Student: The target is a DUF4296 domain-containing protein from unclassified Candidatus Cardinium: MKKYTTLFFTLLFLGIGKLEPIASTTTKATPKVINEILFVNILRDIELLNAWIANKNLPKETADIVYAQHYQAILSLYQVDQKKFEESIAFYLKHSLERATKVYEQTSIAIEALL

The starting design is a minibinder: SKLRDLFRAFRRAARNSDDDDDNEDAIEAVVKLGKAILGELAQRALKKILKDDDDDDDDDEDDDDRRNRARARAVVKSFEESEKTVDDRLDYLD

Predicted starting complex, target first:
Amino acid sequence: MKKYTTLFFTLLFLGIGKLEPIASTTTKATPKVINEILFVNILRDIELLNAWIANKNLPKETADIVYAQHYQAILSLYQVDQKKFEESIAFYLKHSLERATKVYEQTSIAIEALL
Amino acid sequence: SKLRDLFRAFRRAARNSDDDDDNEDAIEAVVKLGKAILGELAQRALKKILKDDDDDDDDDEDDDDRRNRARARAVVKSFEESEKTVDDRLDYLD
């Protein structure tokens, strides 16, 4: 069960300030979401993690801890902030049918490349 | 791929819908379908990665594409390495 992803989504009110903590002073044009290719690669790796955990038949609490550890390691590998990745999830998968369908299609291609 | 054809057909059907309520339901359906498809593909890819390191790279493949695939395989092997460390330590003090 991957319920803590849902809990993070519920608490997202405060995340807006995280990307711009000093408010208004944006010296770099930091993108609000990560680019699509990067998002697809991260999503591919997360789906591999989900599959790996599913095969371990771990108790829920242990599975959640193991997931969180590897999830953070994946984001760190790509140098992506967790808040920015969560905002990207909303942008690509929650608000546009076209973007969601395209991203899942592209991620399926990325995973098929590993076969 | 048949999966890519399915996603393309779904995108075409979605472009024909202008109803916002249908759009939210359609997004939720695509996400559920996508997670199921990706989960099945991920299980197959996981088995390939863990069973055998041999992978025949296409000579036409871009260096970035090859490096990207190698990164994904390394991520999976890092899952296994963390598990082995715990198993190797396996309650020696019992």

How does it sit?

Tutor: Binder helix 1 lies along target T101 to E112. Helix 2 runs from target L97 past Y104 and I111 to W52, and helix 3 covers target R44, L48, W52 and H70 to Y78. All structures and outcomes here are model predictions, so experiments might show something different.

Student: The first candidate is D5N+F7L. Binder D5 has no lasting contact, while F7 rests against target Y104, E105 and S108. Which binds more strongly, candidate or parent sequence?

Tutor: Neither; they look equivalent in the predictions. N5 stays out of the interface and L7 keeps only target E105, so the ring seems dispensable.

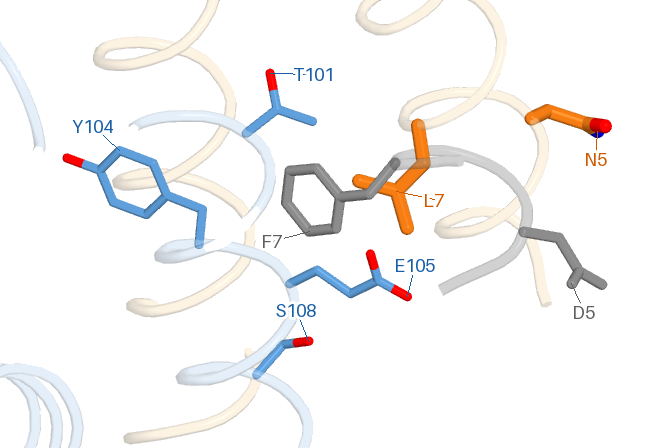
D5N+F7L near target T101, Y104, E105 and S108, with old side chains gray, new ones orange and target residues blue. Here and below, any dashes link polar atoms that lie close in one sampled model; the text counts only contacts that most of the models share.

Student: In V31A+L41V, binder V31 touches target Y104, and L41 meets target S108, I111 and E112. Gain, loss or no change?

Tutor: No predicted change. A31 still reaches Y104, and V41 keeps I111 and E112. Smaller nonpolar side chains apparently suffice.

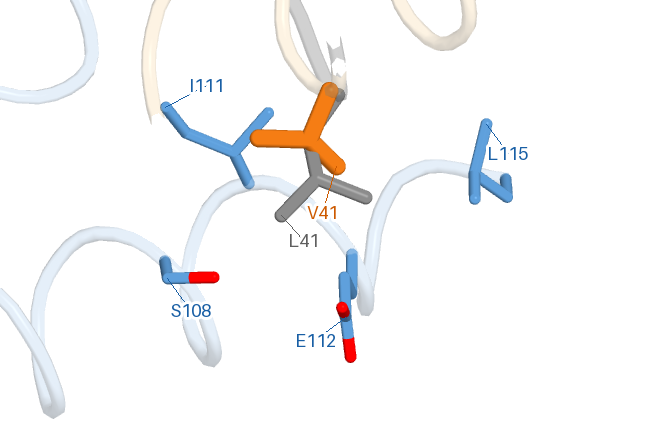
L41V beside target S108, I111, E112 and L115.

Student: L3H+L41F changes that same leucine, plus binder L3, which grazes target E112. Would it raise or lower binding?

Tutor: Neither; binding is expected to hold. H3 makes no lasting contact, and F41 lies against target S108 and I111, suggesting some latitude in size there.

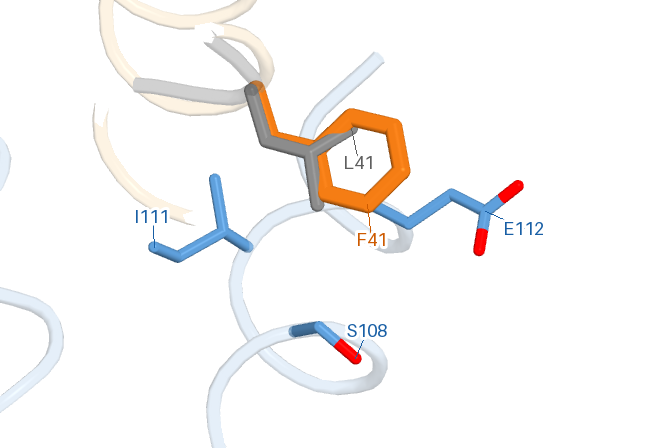
L41F beside target S108, I111 and E112.

Student: How does A45Y+E83L fare? Binder A45 touches target L114, while E83 lies against target W52 and forms a salt bridge with K56.

Tutor: It fares worse in the model. Y45 adds target L48, and L83 adds target L58 but cannot keep the salt bridge. Binder N68 also loses its hydrogen bond to target R44. Crowding or the lost charge pair could be responsible; the edits aren't separated here.

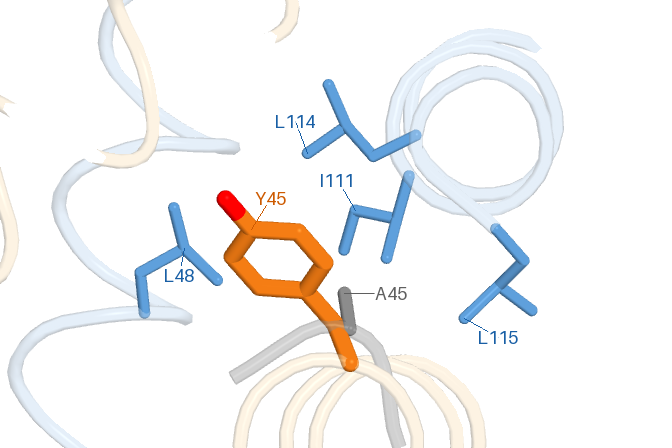
A45Y among target L48, I111, L114 and L115.

Student: Will F7I, replacing the helix 1 ring that meets target Y104, E105 and S108, let the binder engage more strongly?

Tutor: Yes, it is predicted to bind more strongly, and it becomes the parent sequence. I7 itself has no stable contact, and binder R4 loses its salt bridge to target E112. However, binder F10 now meets target Y104 and E105, and binder D21 hydrogen-bonds to target S96. Helix 1 probably settles differently, in a way leucine didn't produce.

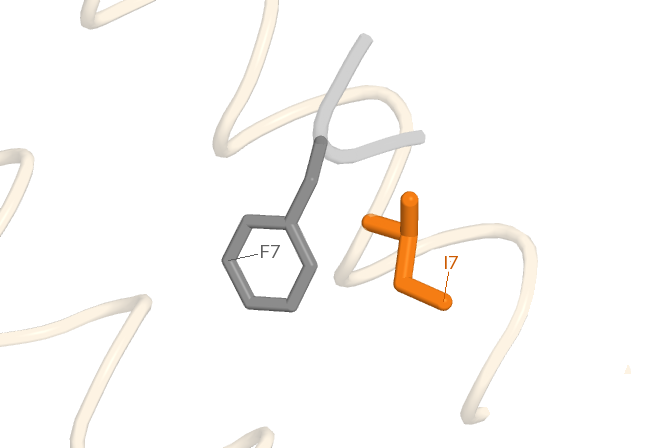
F7I, with the old binder overlaid on the new pose and no target residue near enough to draw.

Student: Does L38I improve affinity? Binder L38, in helix 2, nestles among target L43, E47, Y104, T107, S108 and I111.

Tutor: No, predicted affinity is steady. I38 keeps all those neighbors except L43, probably because it offers similar nonpolar bulk.

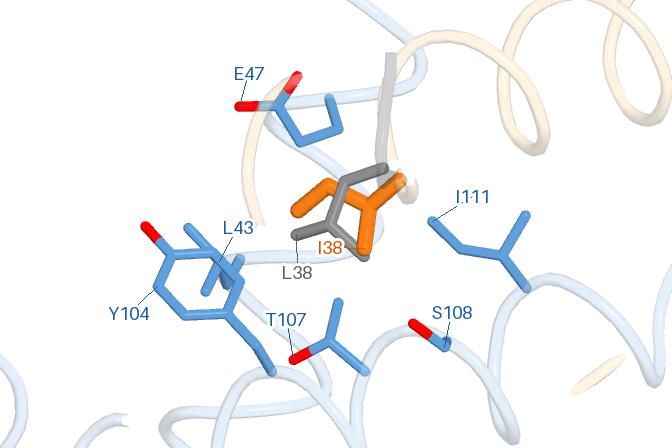
L38I among target L43, E47, Y104, T107, S108 and I111.

Student: Binder G34 only brushes target Y104. How does G34W rank against the parent sequence?

Tutor: The parent sequence is predicted to bind more strongly. W34 reaches target Y104 and E105, but binder F10 loses both, and the D21 hydrogen bond to target S96 goes. The large ring seems to take the space F10 uses.

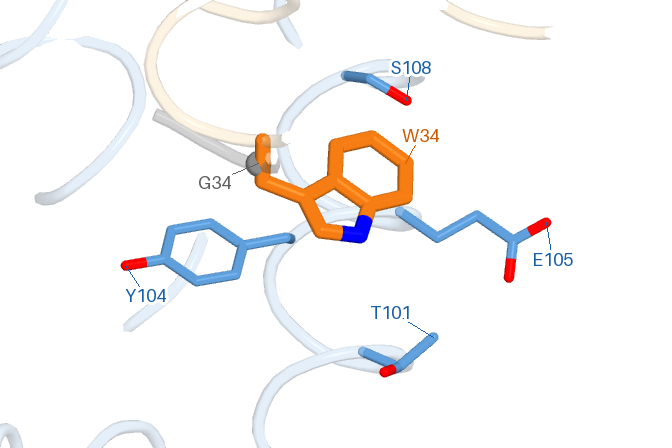
G34W near target T101, Y104, E105 and S108.

Student: A45I enlarges the binder alanine beside target L114. Gain, loss or no change?

Tutor: A predicted loss. I45 touches target L48, L114 and L115, yet binder E80 loses its hydrogen bond to target W52 and its salt bridge to K56. As with tyrosine, added bulk may disturb how the neighboring residues sit.

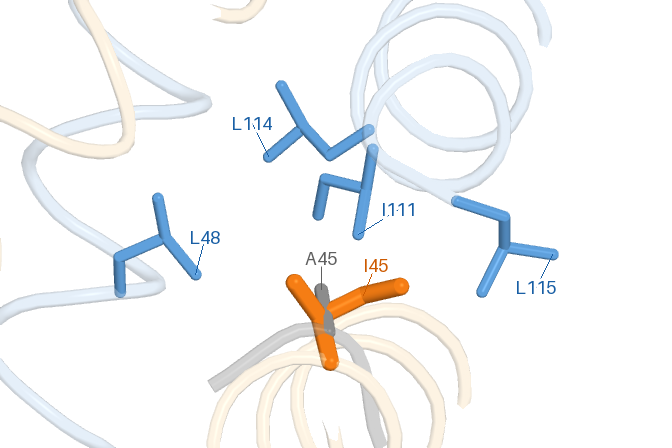
A45I among target L48, I111, L114 and L115.

Student: Would Q43D+R71H raise or lower binding? Binder Q43 hydrogen-bonds to target N55 and the backbone of A51, while R71 now just skims target Y78.

Tutor: Neither, most likely, going by the model. D43 loses those bonds, while H71 forms new ones to target R44, D45 and Y78. The effects may cancel, or both may be small.

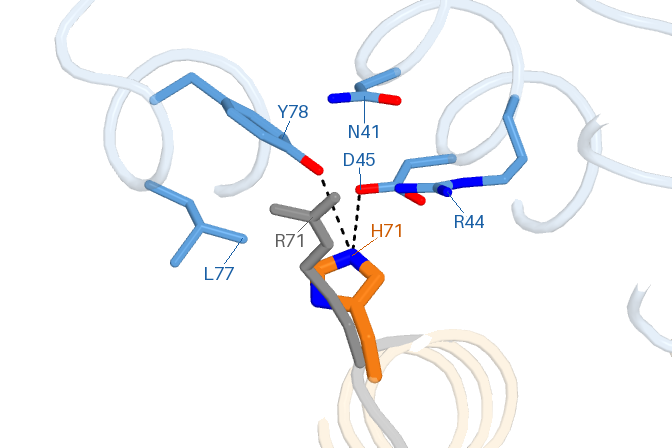
R71H near target N41, R44, D45, L77 and Y78.

Student: How does L38R fare, replacing the binder leucine surrounded by target L43, E47, Y104, T107, S108 and I111?

Tutor: It fares far worse in the predictions. R38 forms a salt bridge with target E47 but loses L43 and S108. One ion pair probably cannot repay the cost of burying a charge in a largely nonpolar pocket.

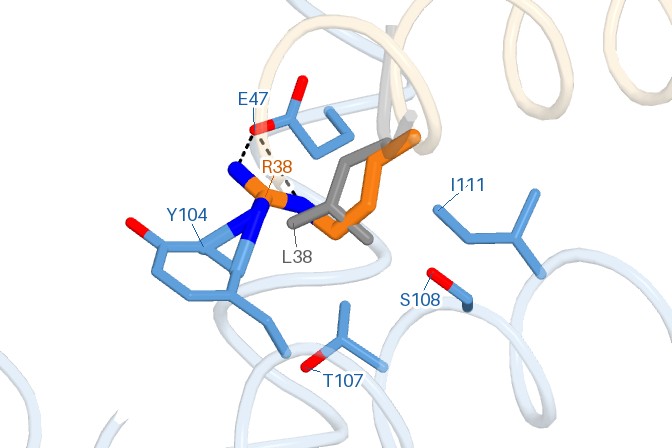
L38R near target E47, Y104, T107, S108 and I111, with the old binder overlaid on the new pose.

Student: Will L46V+R71M engage the target more strongly? Binder L46 touches target A51 and W52, and R71 has only that glancing contact with target Y78.

Tutor: Yes, the model has it binding more strongly, so both edits enter the parent sequence. V46 sits against target L48 and W52, and M71 against target L77 and Y78. Better nonpolar fit is plausible, though neither edit can be credited alone.

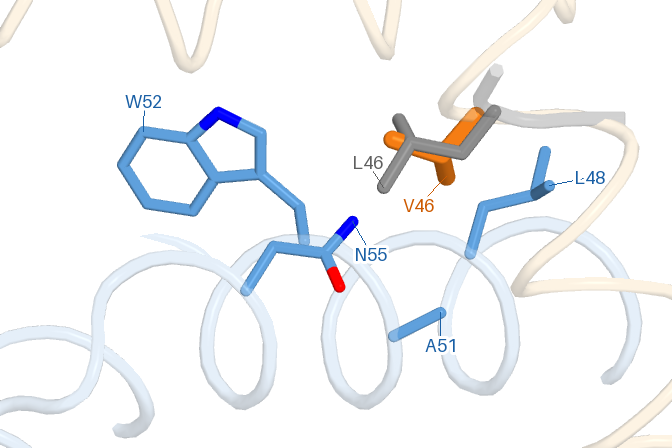
L46V beside target L48, A51, W52 and N55.

Student: Does V30L+K35R improve affinity? Binder V30 contacts target L97 and A100, and K35 leans on target Y104.

Tutor: No, computed affinity is steady. L30 adds target T101, but binder A26 loses target L97, and R35 only grazes target E47 and Y104. It looks like an even trade.

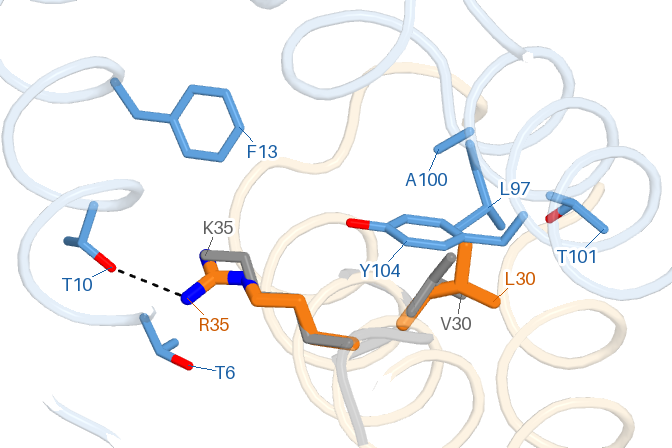
V30L+K35R near target L97, A100, T101 and Y104, with the old binder overlaid on the new pose.

Student: V30L+F79M pairs that valine edit with one at binder F79, which meets target L49, W52, H70 and I74. Is the candidate or the parent sequence stronger?

Tutor: Neither; the model rates them alike. L30 again adds target T101, and M79 keeps all but I74. A flexible nonpolar chain can apparently stand in for the ring.

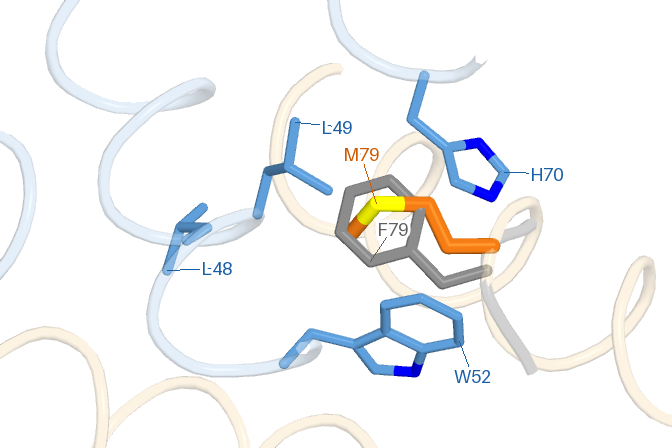
F79M near target L48, L49, W52 and H70, with the old binder overlaid on the new pose.

Student: In K35R+M71K, binder K35 touches target Y104, and M71 touches target L77 and Y78. Gain, loss or no change?

Tutor: No change is predicted. Both new residues keep those contacts. Lysine's hydrocarbon stem may do methionine's job, so position 71 doesn't seem to need methionine specifically.

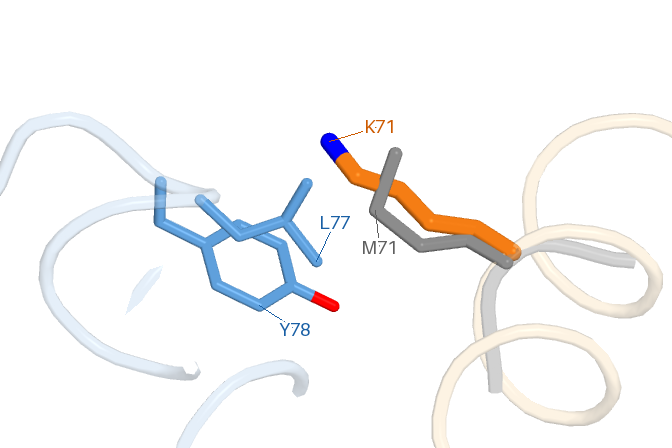
M71K beside target L77 and Y78, with the old binder overlaid on the new pose.

Student: Would L41N raise or lower binding? The binder leucine lies against target S108, I111 and E112.

Tutor: Lower it, and by a lot, the model predicts. The binder's new asparagine loses all of those and touches only target L115. Farther off, binder F10 loses target Y104, and D21 its bond to target S96. Since valine and phenylalanine are tolerated, polarity is a likelier problem than size.

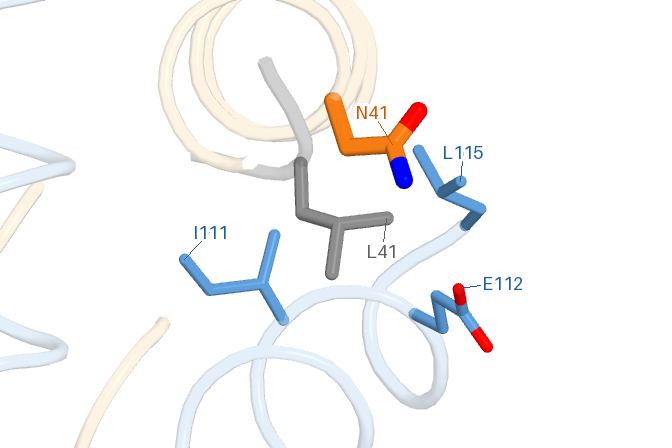
L41N near target I111, E112 and L115, as placed in this candidate.

Student: How does G34W fare on the current parent sequence, where the binder glycine still just brushes target Y104?

Tutor: It is predicted to fare worse here too. W34 meets target Y104 and E105, while binder F10 loses Y104, A14 loses target T101, and D21 loses its bond to target S96. A new salt bridge from binder R11 to target E105 doesn't make up for what looks like the same crowding.

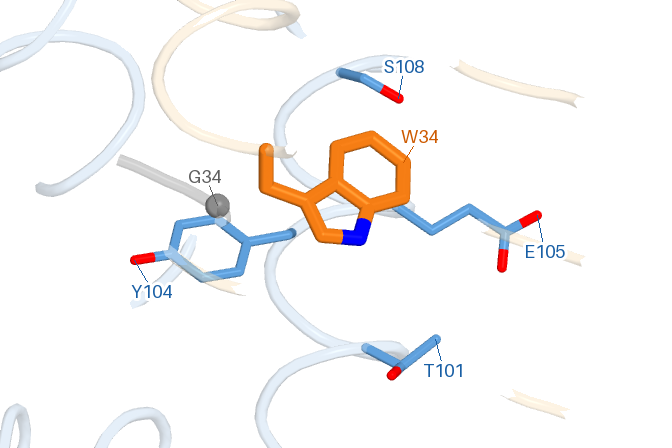
G34W on the current parent sequence, near target T101, Y104, E105 and S108.

Student: Which design comes out best overall?

Tutor: The one carrying F7I+L46V+R71M, which has a confidently modelled interface and is predicted to bind far better than the start: SKLRDLIRAFRRAARNSDDDDDNEDAIEAVVKLGKAILGELAQRAVKKILKDDDDDDDDDEDDDDRRNRAMARAVVKSFEESEKTVDDRLDYLD

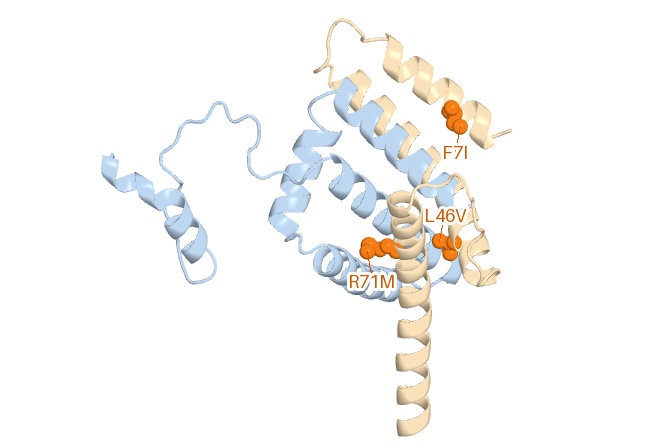
The final complex, with the target pale blue, the binder pale orange and side chains that differ from the start as orange spheres.

Student: So what does this target want from a binder?

Tutor: The predictions favor a nonpolar core on binder helix 2. Position 38 takes leucine or isoleucine in the pocket by target Y104, T107 and I111. Position 41 takes leucine, valine or phenylalanine against target I111. Binder G34 and A45 do best left small.

Around that core, the predictions favor isoleucine at binder 7, apparently because it lets F10 reach target Y104 and D21 reach target S96. They also favor valine at binder 46, against target L48 and W52, together with methionine at 71, against target L77 and Y78, where lysine seems to serve too. Phenylalanine or methionine at binder 79 covers target L49, W52 and H70. Binder E80 and E83 pair with target K56, and candidates that lose either pairing do worse, though other things change in them as well.

Avoid arginine at binder 38, a polar residue such as asparagine at 41, and bulk at 34 or 45. An edit that adds contacts of its own can still lower predicted binding if its neighbors lose theirs.